The target is a PTS sugar transporter subunit IIA from an unclassified Amycolatopsis.

Target sequence: MVCTSHISHLAKRCEIPYGNIAETSFPAYRFPIPQRAPKNAEERTKMMSTRQSALTVHAVHLDVKVASRWEAVAHLGAELERTGAAHTGYADSLVARERRFSTYLGHGIAVPHALHTHDYLLTGEGIVFARFEAPIPWDDEEVSIAVAVAAPASAQVEILCRLTATFLNPGHLDTLATSADPAAIARILQHT

Starting binder sequence, the first template: MRRDERRRRRKEEKALIAKIILLIEEDYFYENGRQNGGGNSEVEEQFRRFTRFYRKAMKEFKQ

The two are predicted to dock like this:
């Protein structure tokens, strides 16, 4: 056992992966490492969202109707494929990742993303936003918004942190949850 | 808004940050374990610095 966590019991234990495991190349991460601790909650949110380039928003879909969590994840993955972020097969990686443990983040939001063994399928990077017509059951939770991420290992953590910072902004979260204007949603997501 | 709302928002903020750290930890350990016990020491060091930073940041917003 090499993992110790001080974080809530809501997540799976940090353990050795299960089952038959094919050899994979686990690429080196480059995490943004802050020079100092943030002074307050506002600065922490900004430090989590510091990225020089705009995030590519491949699509914004409102009033999405899907029958299940798995259909939702597959749909978002297919949209990443259709919009040119990845080749066919990437959606299956999102589903496989979700099967390991939930990407539910909180506030009715999930952040589906892929296994890095499928990074060879990437043709770009960015996100697809979906707001569902009705909340989708997601284990013991409900999801109304899913933001799917296409990114290589070198960028995925930064993108997930930027999205988290956006979700922590109450004004931005309200717009994501209620706006009927896809362009307003895209602007928030692009500039997080 | 009110002091109570700010305190509730900070608690929710901490919970969300804790969740993203857990998601990243699960991804890292799953992907690293798939290399059959051969960890990349540079990746492990970067991961430890990342998680240490975010865990420390969470503690600084204790009530």
């Amino acid at each position: 056992m090499v993992c110790t966590s001080h974080i809530s019991h809501l997540a799976k234990r940090c353990e050795i992966p299960y089952g038959n495991i094919a050899e994979t190349s686990f690429p080196a991460y480059r995490f943004p490492i802050p020079q100092r601790a943030p002074k307050n909650a506002e600065e922490r949110t900004k430090m989590m969202s510091t990225r020089q380039s705009a995030l590519t928003v491949h699509a914004v879909h409102l009033d999405v109707k899907v029958a299940s969590r798995w259909e939702a994840v597959a749909h978002l993955g297919a949209e990443l494929e259709r919009t040119g972020a990845a080749h066919t097969g990437y959606a299956d990686s999102l589903v496989a990742r979700e099967r390991r443990f939930s990407t539910y983040l909180g506030h009715g939001i999930a952040v589906p993303h892929a296994l890095h063994t499928h990074d060879y399928l990437l043709t770009g990077e960015g996100i697809v936003f979906a707001r569902f017509e009705a909340p989708i059951p997601w284990d013991d939770e409900e999801v109304s918004i899913a933001v799917a991420v296409a990114a290589p290992a070198s960028a995925q953590v930064e993108i997930l942190c930027r999205l988290t910072a956006t979700f922590l902004n109450p004004g931005h979260l309200d717009t994501l949850a209620t706006s009927a204007d896809p362009a307003a949603i895209a602007r928030i997501l692009q500039h997080t | 808004m009110r002091r109570d709302e700010r305190r509730r928002r900070r608690k929710e903020e901490k919970a969300l940050i804790a969740k993203i750290i857990l998601l990243i930890e699960e991804d890292y350990f799953y992907e690293n374990g798939r290399q059959n016990g051969g960890g990349n020491s540079e990746v492990e060091e970067q991961f430890r610095r990342f998680t240490r930073f975010y865990r420390k940041a969470m503690k600084e917003f204790k009530q």

Every structure and every binding outcome below was calculated by computer; none was measured in a laboratory.

## Variant 1

Q: What happens when the binder takes I24M and E26S in helix 1 and R34Q in the loop between its helices?

A: It underperforms the template in silico, so the template stays. Before the change, Ile24 packs against the target's Val157 and Glu26 against its Phe101, while Arg34 has only a marginal contact with Glu23. The model finds no trustworthy placement for the variant, so its new contacts can't be read, and the three substitutions can't be told apart.

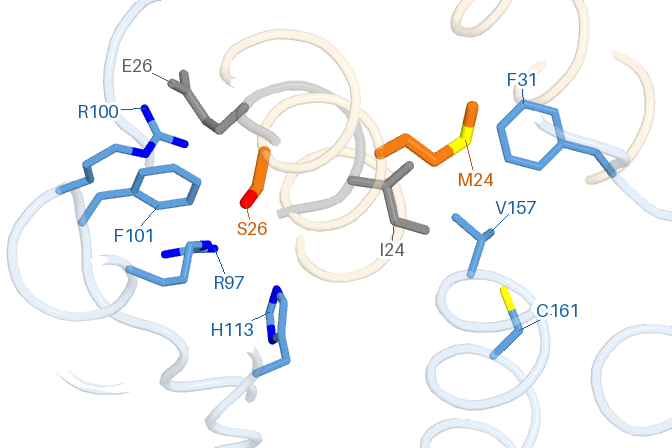
I24M and E26S near the target's Arg97, Phe101 and Val157, with the old side chain in gray, the new one in orange and target residues in blue, the variant being laid onto the earlier design's pose. Each close-up shows one of several predicted models, with close polar atoms joined by dashes; the description keeps to bonds found in a majority of the models.

## Variant 2

Q: How does the template respond to I17Y and K19M in helix 1, together with F61E near the binder's C-terminus?

A: The modelled interaction gets much weaker, and the template is kept. Ile17 had rested on the target's Leu168 and Lys19 on its Leu105; Phe61 only grazed Arg44. The variant has no reliable pose. Tyrosine is bulkier than isoleucine and may fit poorly beside Leu168, but nothing here isolates that substitution.

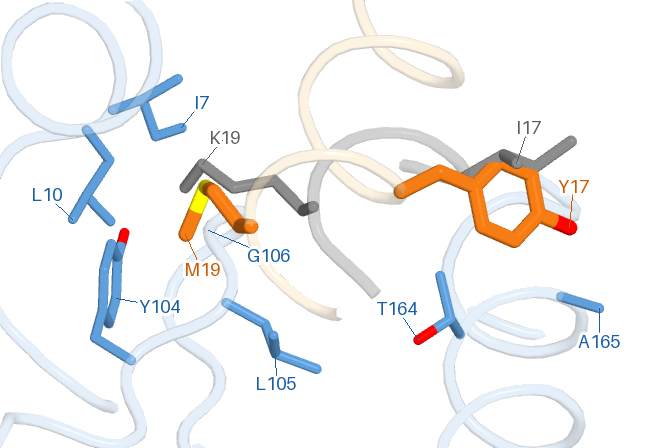
I17Y and K19M, drawn with target residues including Leu10, Tyr104, Leu105 and Thr164.

## Variant 3

Q: Do E13D and E26L in helix 1, with N36D in the loop, change the prediction?

A: Hardly: the variant scores level with the template, which is retained. Asp13 keeps Glu13's contact with the target's Leu168 and adds a hydrogen bond to His107. Leu26 still lies against Phe101, as Glu26 did, and residue 36 has no steady contact either way. The binder adopts a different pose, so this is not a clean side-chain comparison.

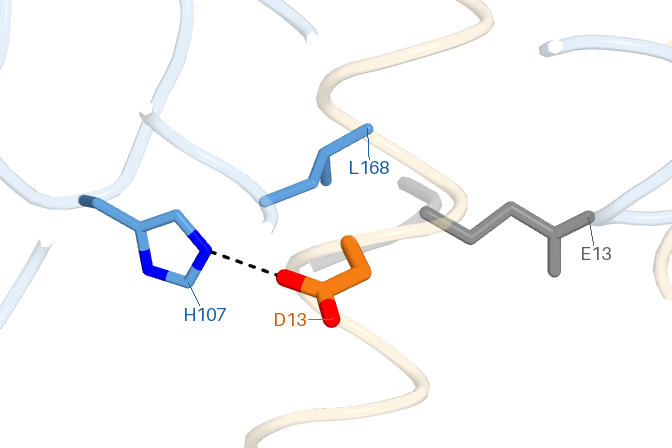
E13D beside the target's His107 and Leu168, with the old binder laid onto the new pose.

## Variant 4

Q: What is the effect of I24M and E26D in helix 1 combined with A57P in helix 2?

A: This variant is inferior by the score and is not carried forward. In the template, Ile24 meets the target's Val157, Glu26 meets Phe101 and Ala57 meets Arg44. No dependable pose emerges afterwards. Proline commonly disrupts a helix, so A57P is a plausible contributor, though I24M and E26D could also matter.

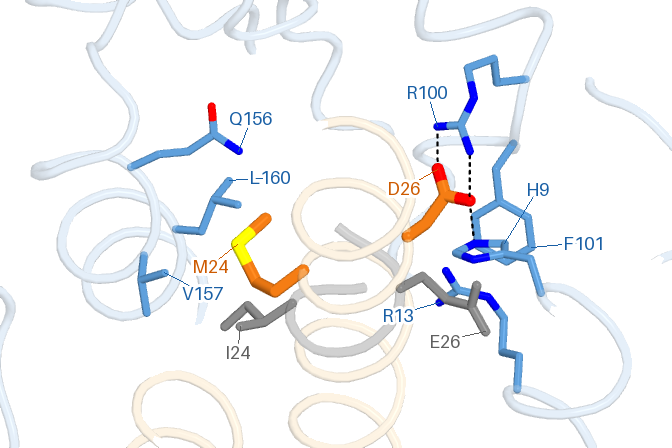
I24M and E26D, drawn with target residues including Arg100, Phe101, Val157 and Leu160.

## Variant 5

Q: How do K19R, L23I and E26S, all in helix 1, fare together?

A: They outperform the template in silico, and all three are carried forward. Lys19 touched only the target's Leu105; Arg19 also packs on Phe101, and its side chain hydrogen-bonds to the backbone of Ser102 and Tyr104. Ile23 trades Phe101 for Leu105, keeps Thr103, and its own backbone now hydrogen-bonds to Arg97. Ser26 retains Phe101 and gains a hydrogen bond to Arg97. The added polar contacts probably help, but the credit is shared.

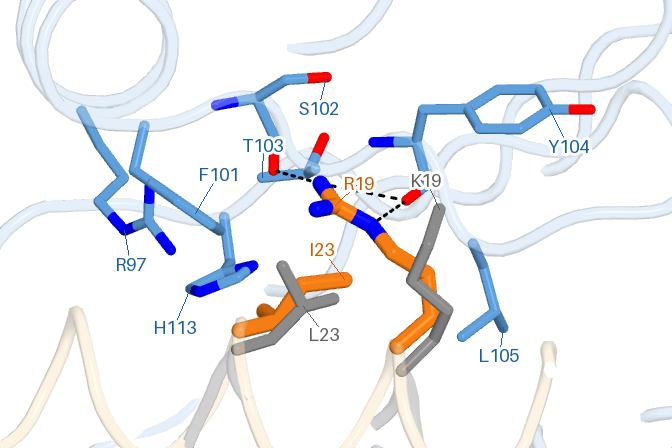
K19R and L23I beside the target's Arg97, Phe101, Ser102, Thr103, Tyr104 and Leu105.

## Variant 6

Q: What do K11R and I21Y in helix 1 and A57L in helix 2 do to the new template?

A: They are expected to enhance affinity, and the variant becomes the template. Residues 11 and 21 have no steady target contact before or after. Ala57 had none in this template either, whereas Leu57 packs on the target's Arg44, Met47 and Met48. The pose also shifts, giving Glu13 a salt bridge with Arg44. Leucine's larger nonpolar surface likely suits the two methionines, though the substitutions were not tested separately.

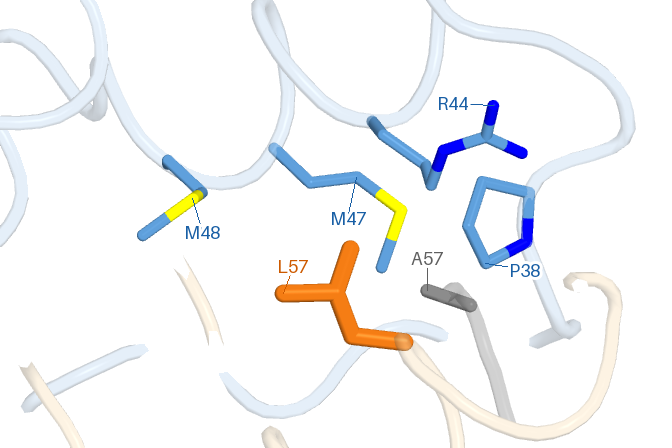
A57L beside the target's Pro38, Arg44, Met47 and Met48.

## Variant 7

Q: Can the template accept I23M in helix 1 along with L57K and E60F in helix 2?

A: Not by this prediction: the variant is far inferior by the score, and the template stands. Met23 still packs on the target's Thr103 and Leu105 and reaches Val111 and His113, but the backbone hydrogen bond to Arg97 is gone. Lys57 loses Arg44, Met47 and Met48; Phe60 loses Ala37 and Pro38. Glu13's salt bridge with Arg44 disappears too. A positive lysine is probably a poor match for a site containing Arg44, but the loss can't be pinned on it alone.

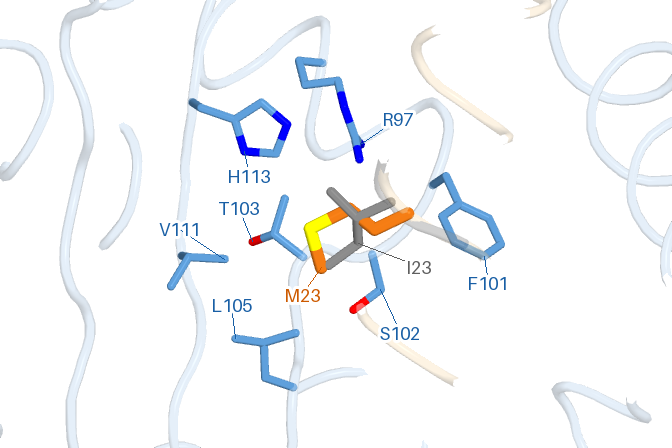
I23M near the target's Arg97, Thr103, Leu105, Val111 and His113, with the old binder laid onto the new pose.

## Variant 8

Q: What follows from R9A and E13R in helix 1 and R52E in helix 2?

A: Affinity is expected to be greatly reduced, so the template remains. Arg9 and Arg52 made only marginal contacts, with the target's Pro170 and Ile33, and their replacements make none. Glu13 had more to lose: its salt bridge with Arg44 and its packing on Ala41. Arg13 keeps Leu168 and finds Glu23 and the backbone of Ala22 and Thr24 instead. Reversing the charge opposite Arg44 is a likely cause, among three substitutions.

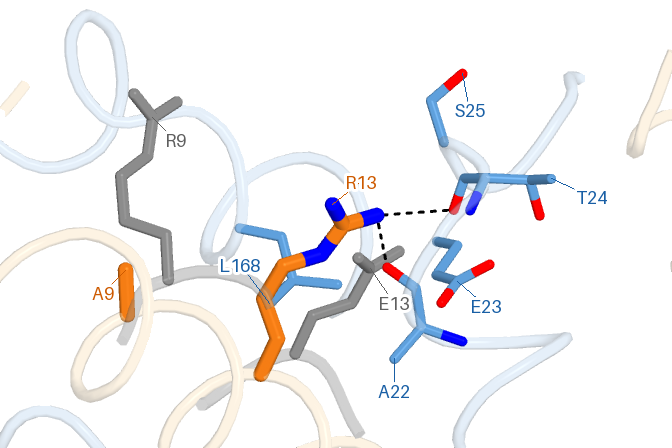
E13R and R9A, drawn with the target's Ala22, Glu23, Thr24 and Leu168, the old binder being laid onto the new pose.

## Variant 9

Q: Does the template notice I23V in helix 1 with F53I and K59R in helix 2?

A: The score barely moves, and the template is kept. Val23 preserves the backbone hydrogen bond to the target's Arg97 and the contact with Thr103, but drops Leu105. Ile53 retains Phe31, Pro34 and Met47, exchanging Met48 for Ile33. Arg59 stays on Ala37 just as Lys59 did. These replacements preserve nonpolar character or charge, which may explain the small effect.

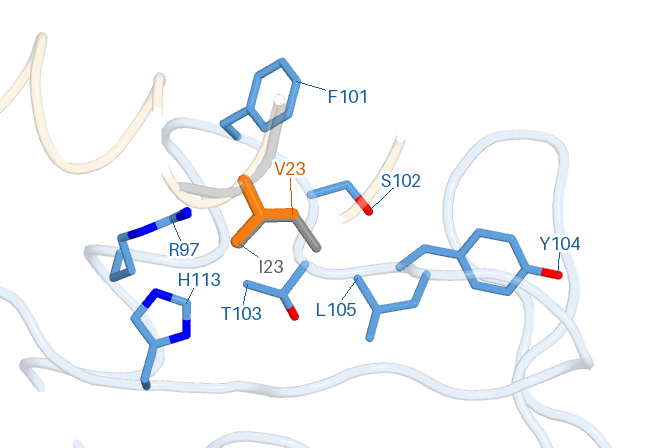
I23V beside the target's Arg97, Thr103 and Leu105, with the old binder laid onto the new pose.

## Variant 10

Q: What is predicted for R10Q, I20V and I23N, all in helix 1?

A: The variant underperforms in silico, leaving the template in place. R10Q removes a positive charge close to the target's Arg44, yet that brings no overall gain. Val20 keeps Leu105 but swaps Leu160 for Thr164. Asn23 hydrogen-bonds through its side chain to Arg97 and to the backbone of Ser102, while losing Thr103 and Leu105. A polar side chain may be a poor exchange for isoleucine there, but the whole pose differs.

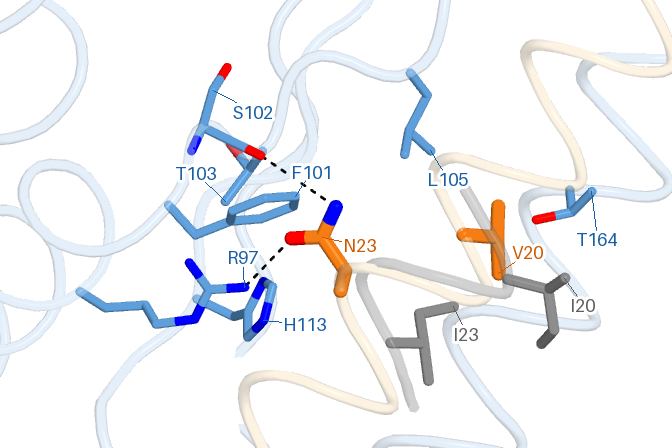
I20V and I23N near the target's Arg97, Ser102, Thr103, Leu105 and Thr164, with the old binder laid onto the new pose.

## Variant 11

Q: How does the template take E31Y in helix 1 and R49W and R52F in helix 2?

A: The modelled interaction becomes far weaker, and the template stays. Glu31's side chain had hydrogen-bonded to the backbone of the target's His116 and Thr117; Tyr31 only packs on His116. Trp49 gains Met48, Arg51, Glu158 and Cys161 but loses Arg49's hydrogen bond to the backbone of Phe31. Phe52 reaches Pro38. New aromatic contacts evidently don't make up for what is lost, including Glu13's salt bridge with Arg44.

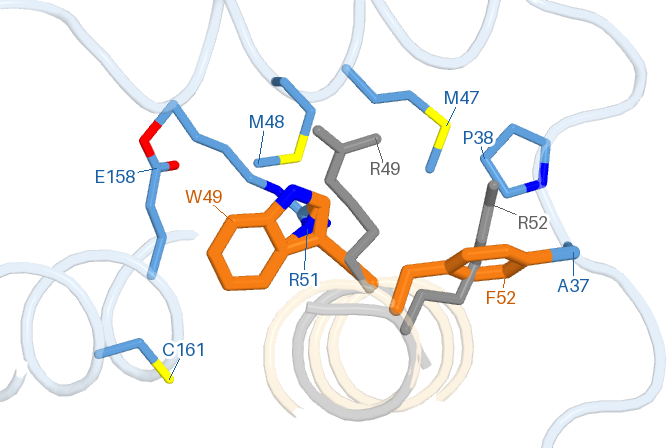
R49W and R52F near the target's Pro38, Met48, Glu158 and Cys161, with the old binder laid onto the new pose.

## Variant 12

Q: Is there a difference with Y30Q in helix 1 and R52L and F53L in helix 2?

A: No meaningful one: the variant matches the template, which is retained. Gln30 still packs on the target's Arg100 and adds packing and a hydrogen bond with Arg97. Leu52 settles on Ile33, which Arg52 scarcely reached. Leu53 keeps Phe31, Pro34 and Met47 but gives up Met48. These small gains and losses may simply offset one another.

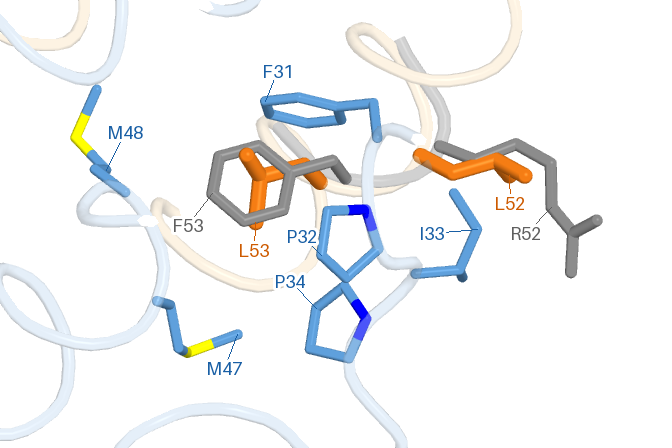
R52L and F53L beside the target's Phe31, Ile33, Pro34, Met47 and Met48.

## Variant 13

Q: What happens with E12K and E13D in helix 1 and L57E in helix 2?

A: The variant is inferior by the score, and the template is unchanged. Lys12 keeps Glu12's contact with the target's His107. Asp13 also reaches His107 and holds Leu168, but loses Ala41 and the salt bridge with Arg44. Glu57 has none of Leu57's contacts with Arg44, Met47 and Met48. Replacing a nonpolar side chain with a charged one beside methionines is a likely drawback, though not an isolated one.

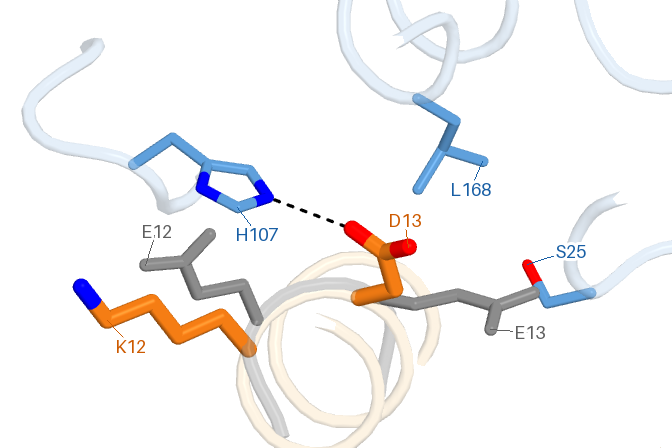
E12K and E13D beside the target's His107 and Leu168, with the old binder laid onto the new pose.

## Variant 14

Q: How do L16V, I20L and L22A reshape helix 1?

A: Together they are superior by the score and form the new template. Val16 keeps only the target's Leu168, giving up Leu105, Gly106, His107 and Thr164. Leu20 does the reverse, holding Leu105 and Leu160 while adding Cys161 and Thr164. Ala22 stays on Phe101. Elsewhere, Asp27 gains a hydrogen bond to Gln156, but Arg19 loses its contact with Phe101 and its hydrogen bonds to the backbone of Ser102 and Tyr104. Leu20's wider nonpolar contact may drive the gain.

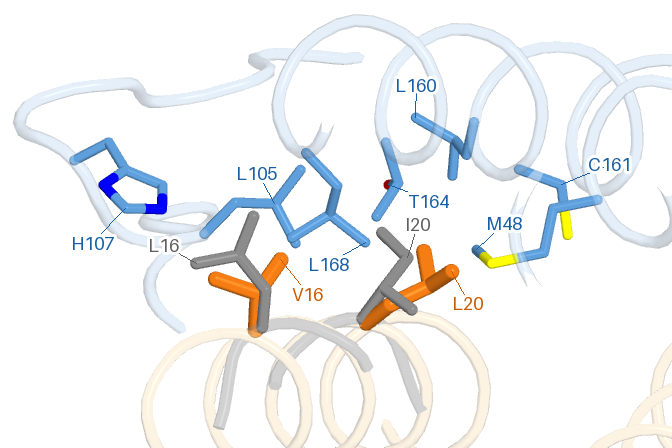
L16V and I20L beside the target's Leu105, His107, Leu160, Cys161, Thr164 and Leu168.

## Variant 15

Q: What do E25M in helix 1 and R49L and F53H in helix 2 bring?

A: The modelled interaction gets weaker, so the template is kept. Met25 gains the target's Ile7 and Tyr29. Leu49 relieves a like-charge approach to Arg30 but loses the hydrogen bond to the backbone of Phe31 and ends without steady contact. His53 abandons Phe31, Pro34, Met47 and Met48. Losing two contact points in helix 2 probably outweighs the gain at residue 25.

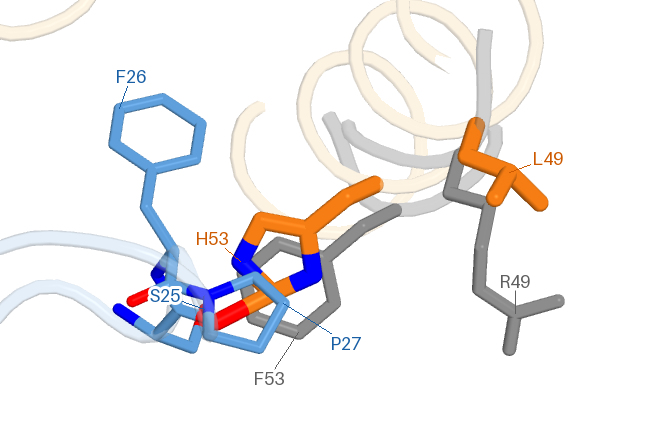
R49L and F53H, drawn with the target's Ser25, Phe26 and Pro27, the old binder being laid onto the new pose.

## Variant 16

Q: Can helix 2 carry Q46L, R49L and E60A?

A: The variant is far inferior by the score and is set aside. Gln46's side chain had hydrogen-bonded to the backbone of the target's Tyr29 and Ser154; Leu46 packs on Phe31 instead. Leu49 finds Val157 but cannot replace Arg49's hydrogen bond to the backbone of Phe31. Ala60 exchanges Pro38 and Lys39 for Ala165. Lost polar contacts may explain much of this, but the pose is also different.

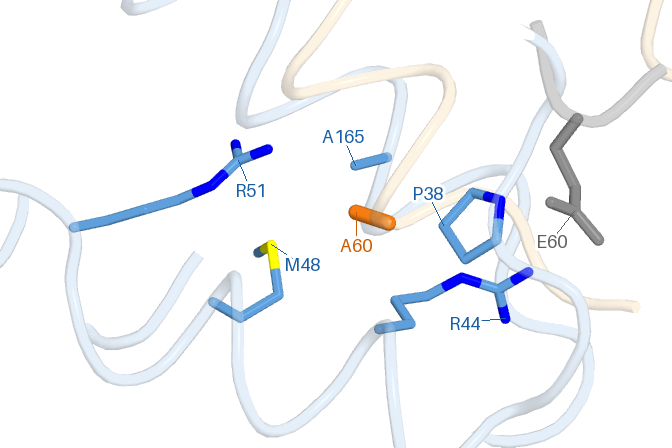
E60A, drawn with target residues including Pro38, Arg44, Met48 and Ala165, the old binder being laid onto the new pose.

## Variant 17

Q: What is the result of V43A, L57F and E60L in helix 2?

A: Affinity is expected to be reduced, and the template remains. Ala43 loses Val43's contact with the target's His116. Phe57 keeps Arg44 but takes Met47 in place of Met48. Leu60 leaves Pro38 and Lys39 for Pro34, Arg36 and Ala37. The direct contacts are largely exchanged rather than lost, so they don't clearly explain the decline.

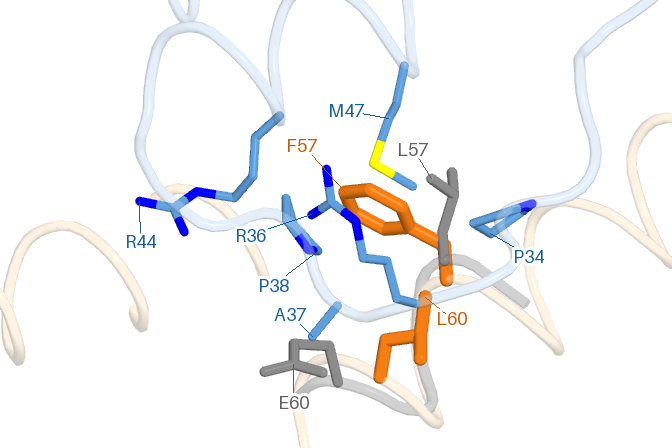
L57F and E60L near the target's Pro34, Arg36, Ala37, Arg44 and Met47, with the old binder laid onto the new pose.

## Variant 18

Q: How does the template fare with E13G and Y30E in helix 1 and E60A in helix 2?

A: It does worse in silico, so the substitutions are not adopted. Gly13 loses the salt bridge with the target's Arg44 and keeps only a faint touch on Leu168. Glu30 no longer packs on Arg100, and Ala60 loses Pro38 and Lys39. Glycine has no side chain to replace Glu13's contacts, a likely part of the decline, although the pose changes as well.

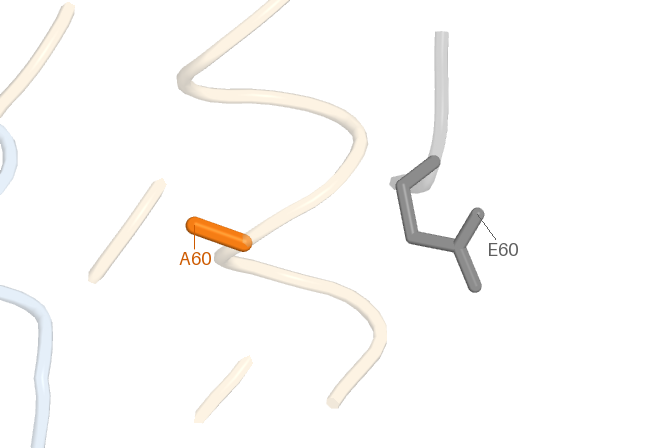
E60A with the old binder laid onto the new pose, where no target residue is close enough to be drawn.

## The final design

Q: Which design is best overall?

A: The template formed by variant 14 is, and it is predicted to be far superior to the starting design. It carries K11R, L16V, K19R, I20L, I21Y, L22A, L23I, E26S and A57L.

Final binder sequence: MRRDERRRRRREEKAVIARLYAIIESDYFYENGRQNGGGNSEVEEQFRRFTRFYRKLMKEFKQ

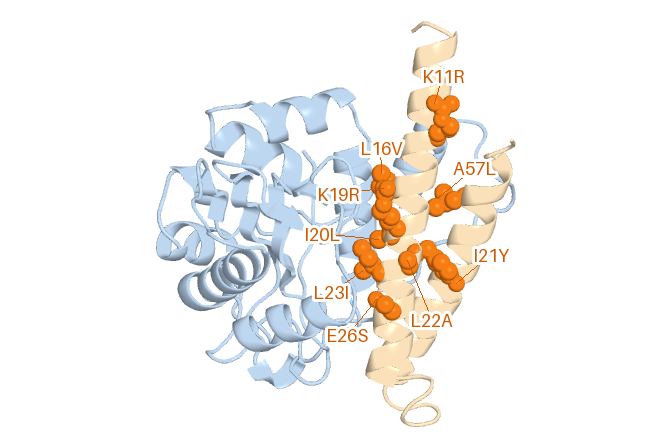
The whole final complex, with the target in pale blue, the binder in pale orange and the side chains that differ from the start as orange spheres.

## What this target wants from a binder

Q: Which positions carry the interface, and what should each provide?

A: The predictions favor a nonpolar face on helix 1. Leu20 covers the target's Leu105, Leu160, Cys161 and Thr164, while Ile23 packs on Thr103 and Leu105. Valine is tolerated at 23; methionine and asparagine appear only in weaker variants. Both variants with I24M also do worse, always in company.

Charge matters nearby. Glu13 pairs with Arg44 and Asp27 with Arg97, while Glu31 hydrogen-bonds to the backbone of His116 and Thr117. Arginine or glycine at 13 accompanies a predicted loss; aspartate is neutral in the first template but part of a weaker variant later.

On helix 2, position 57 favors leucine against Arg44 and Met48: proline, lysine, glutamate and phenylalanine all occur in weaker variants. Position 53 wants a nonpolar side chain; isoleucine and leucine are tolerated, whereas histidine loses its contacts. Arg49 is worth keeping despite nearby Arg30, since every variant replacing it scores worse. The same holds for Glu60.

What to avoid, then, is reversed charge opposite Arg44, charge facing the methionines, and trading established hydrogen bonds for extra nonpolar bulk. Because substitutions were tested in groups, these remain leanings of the predictions, not isolated effects.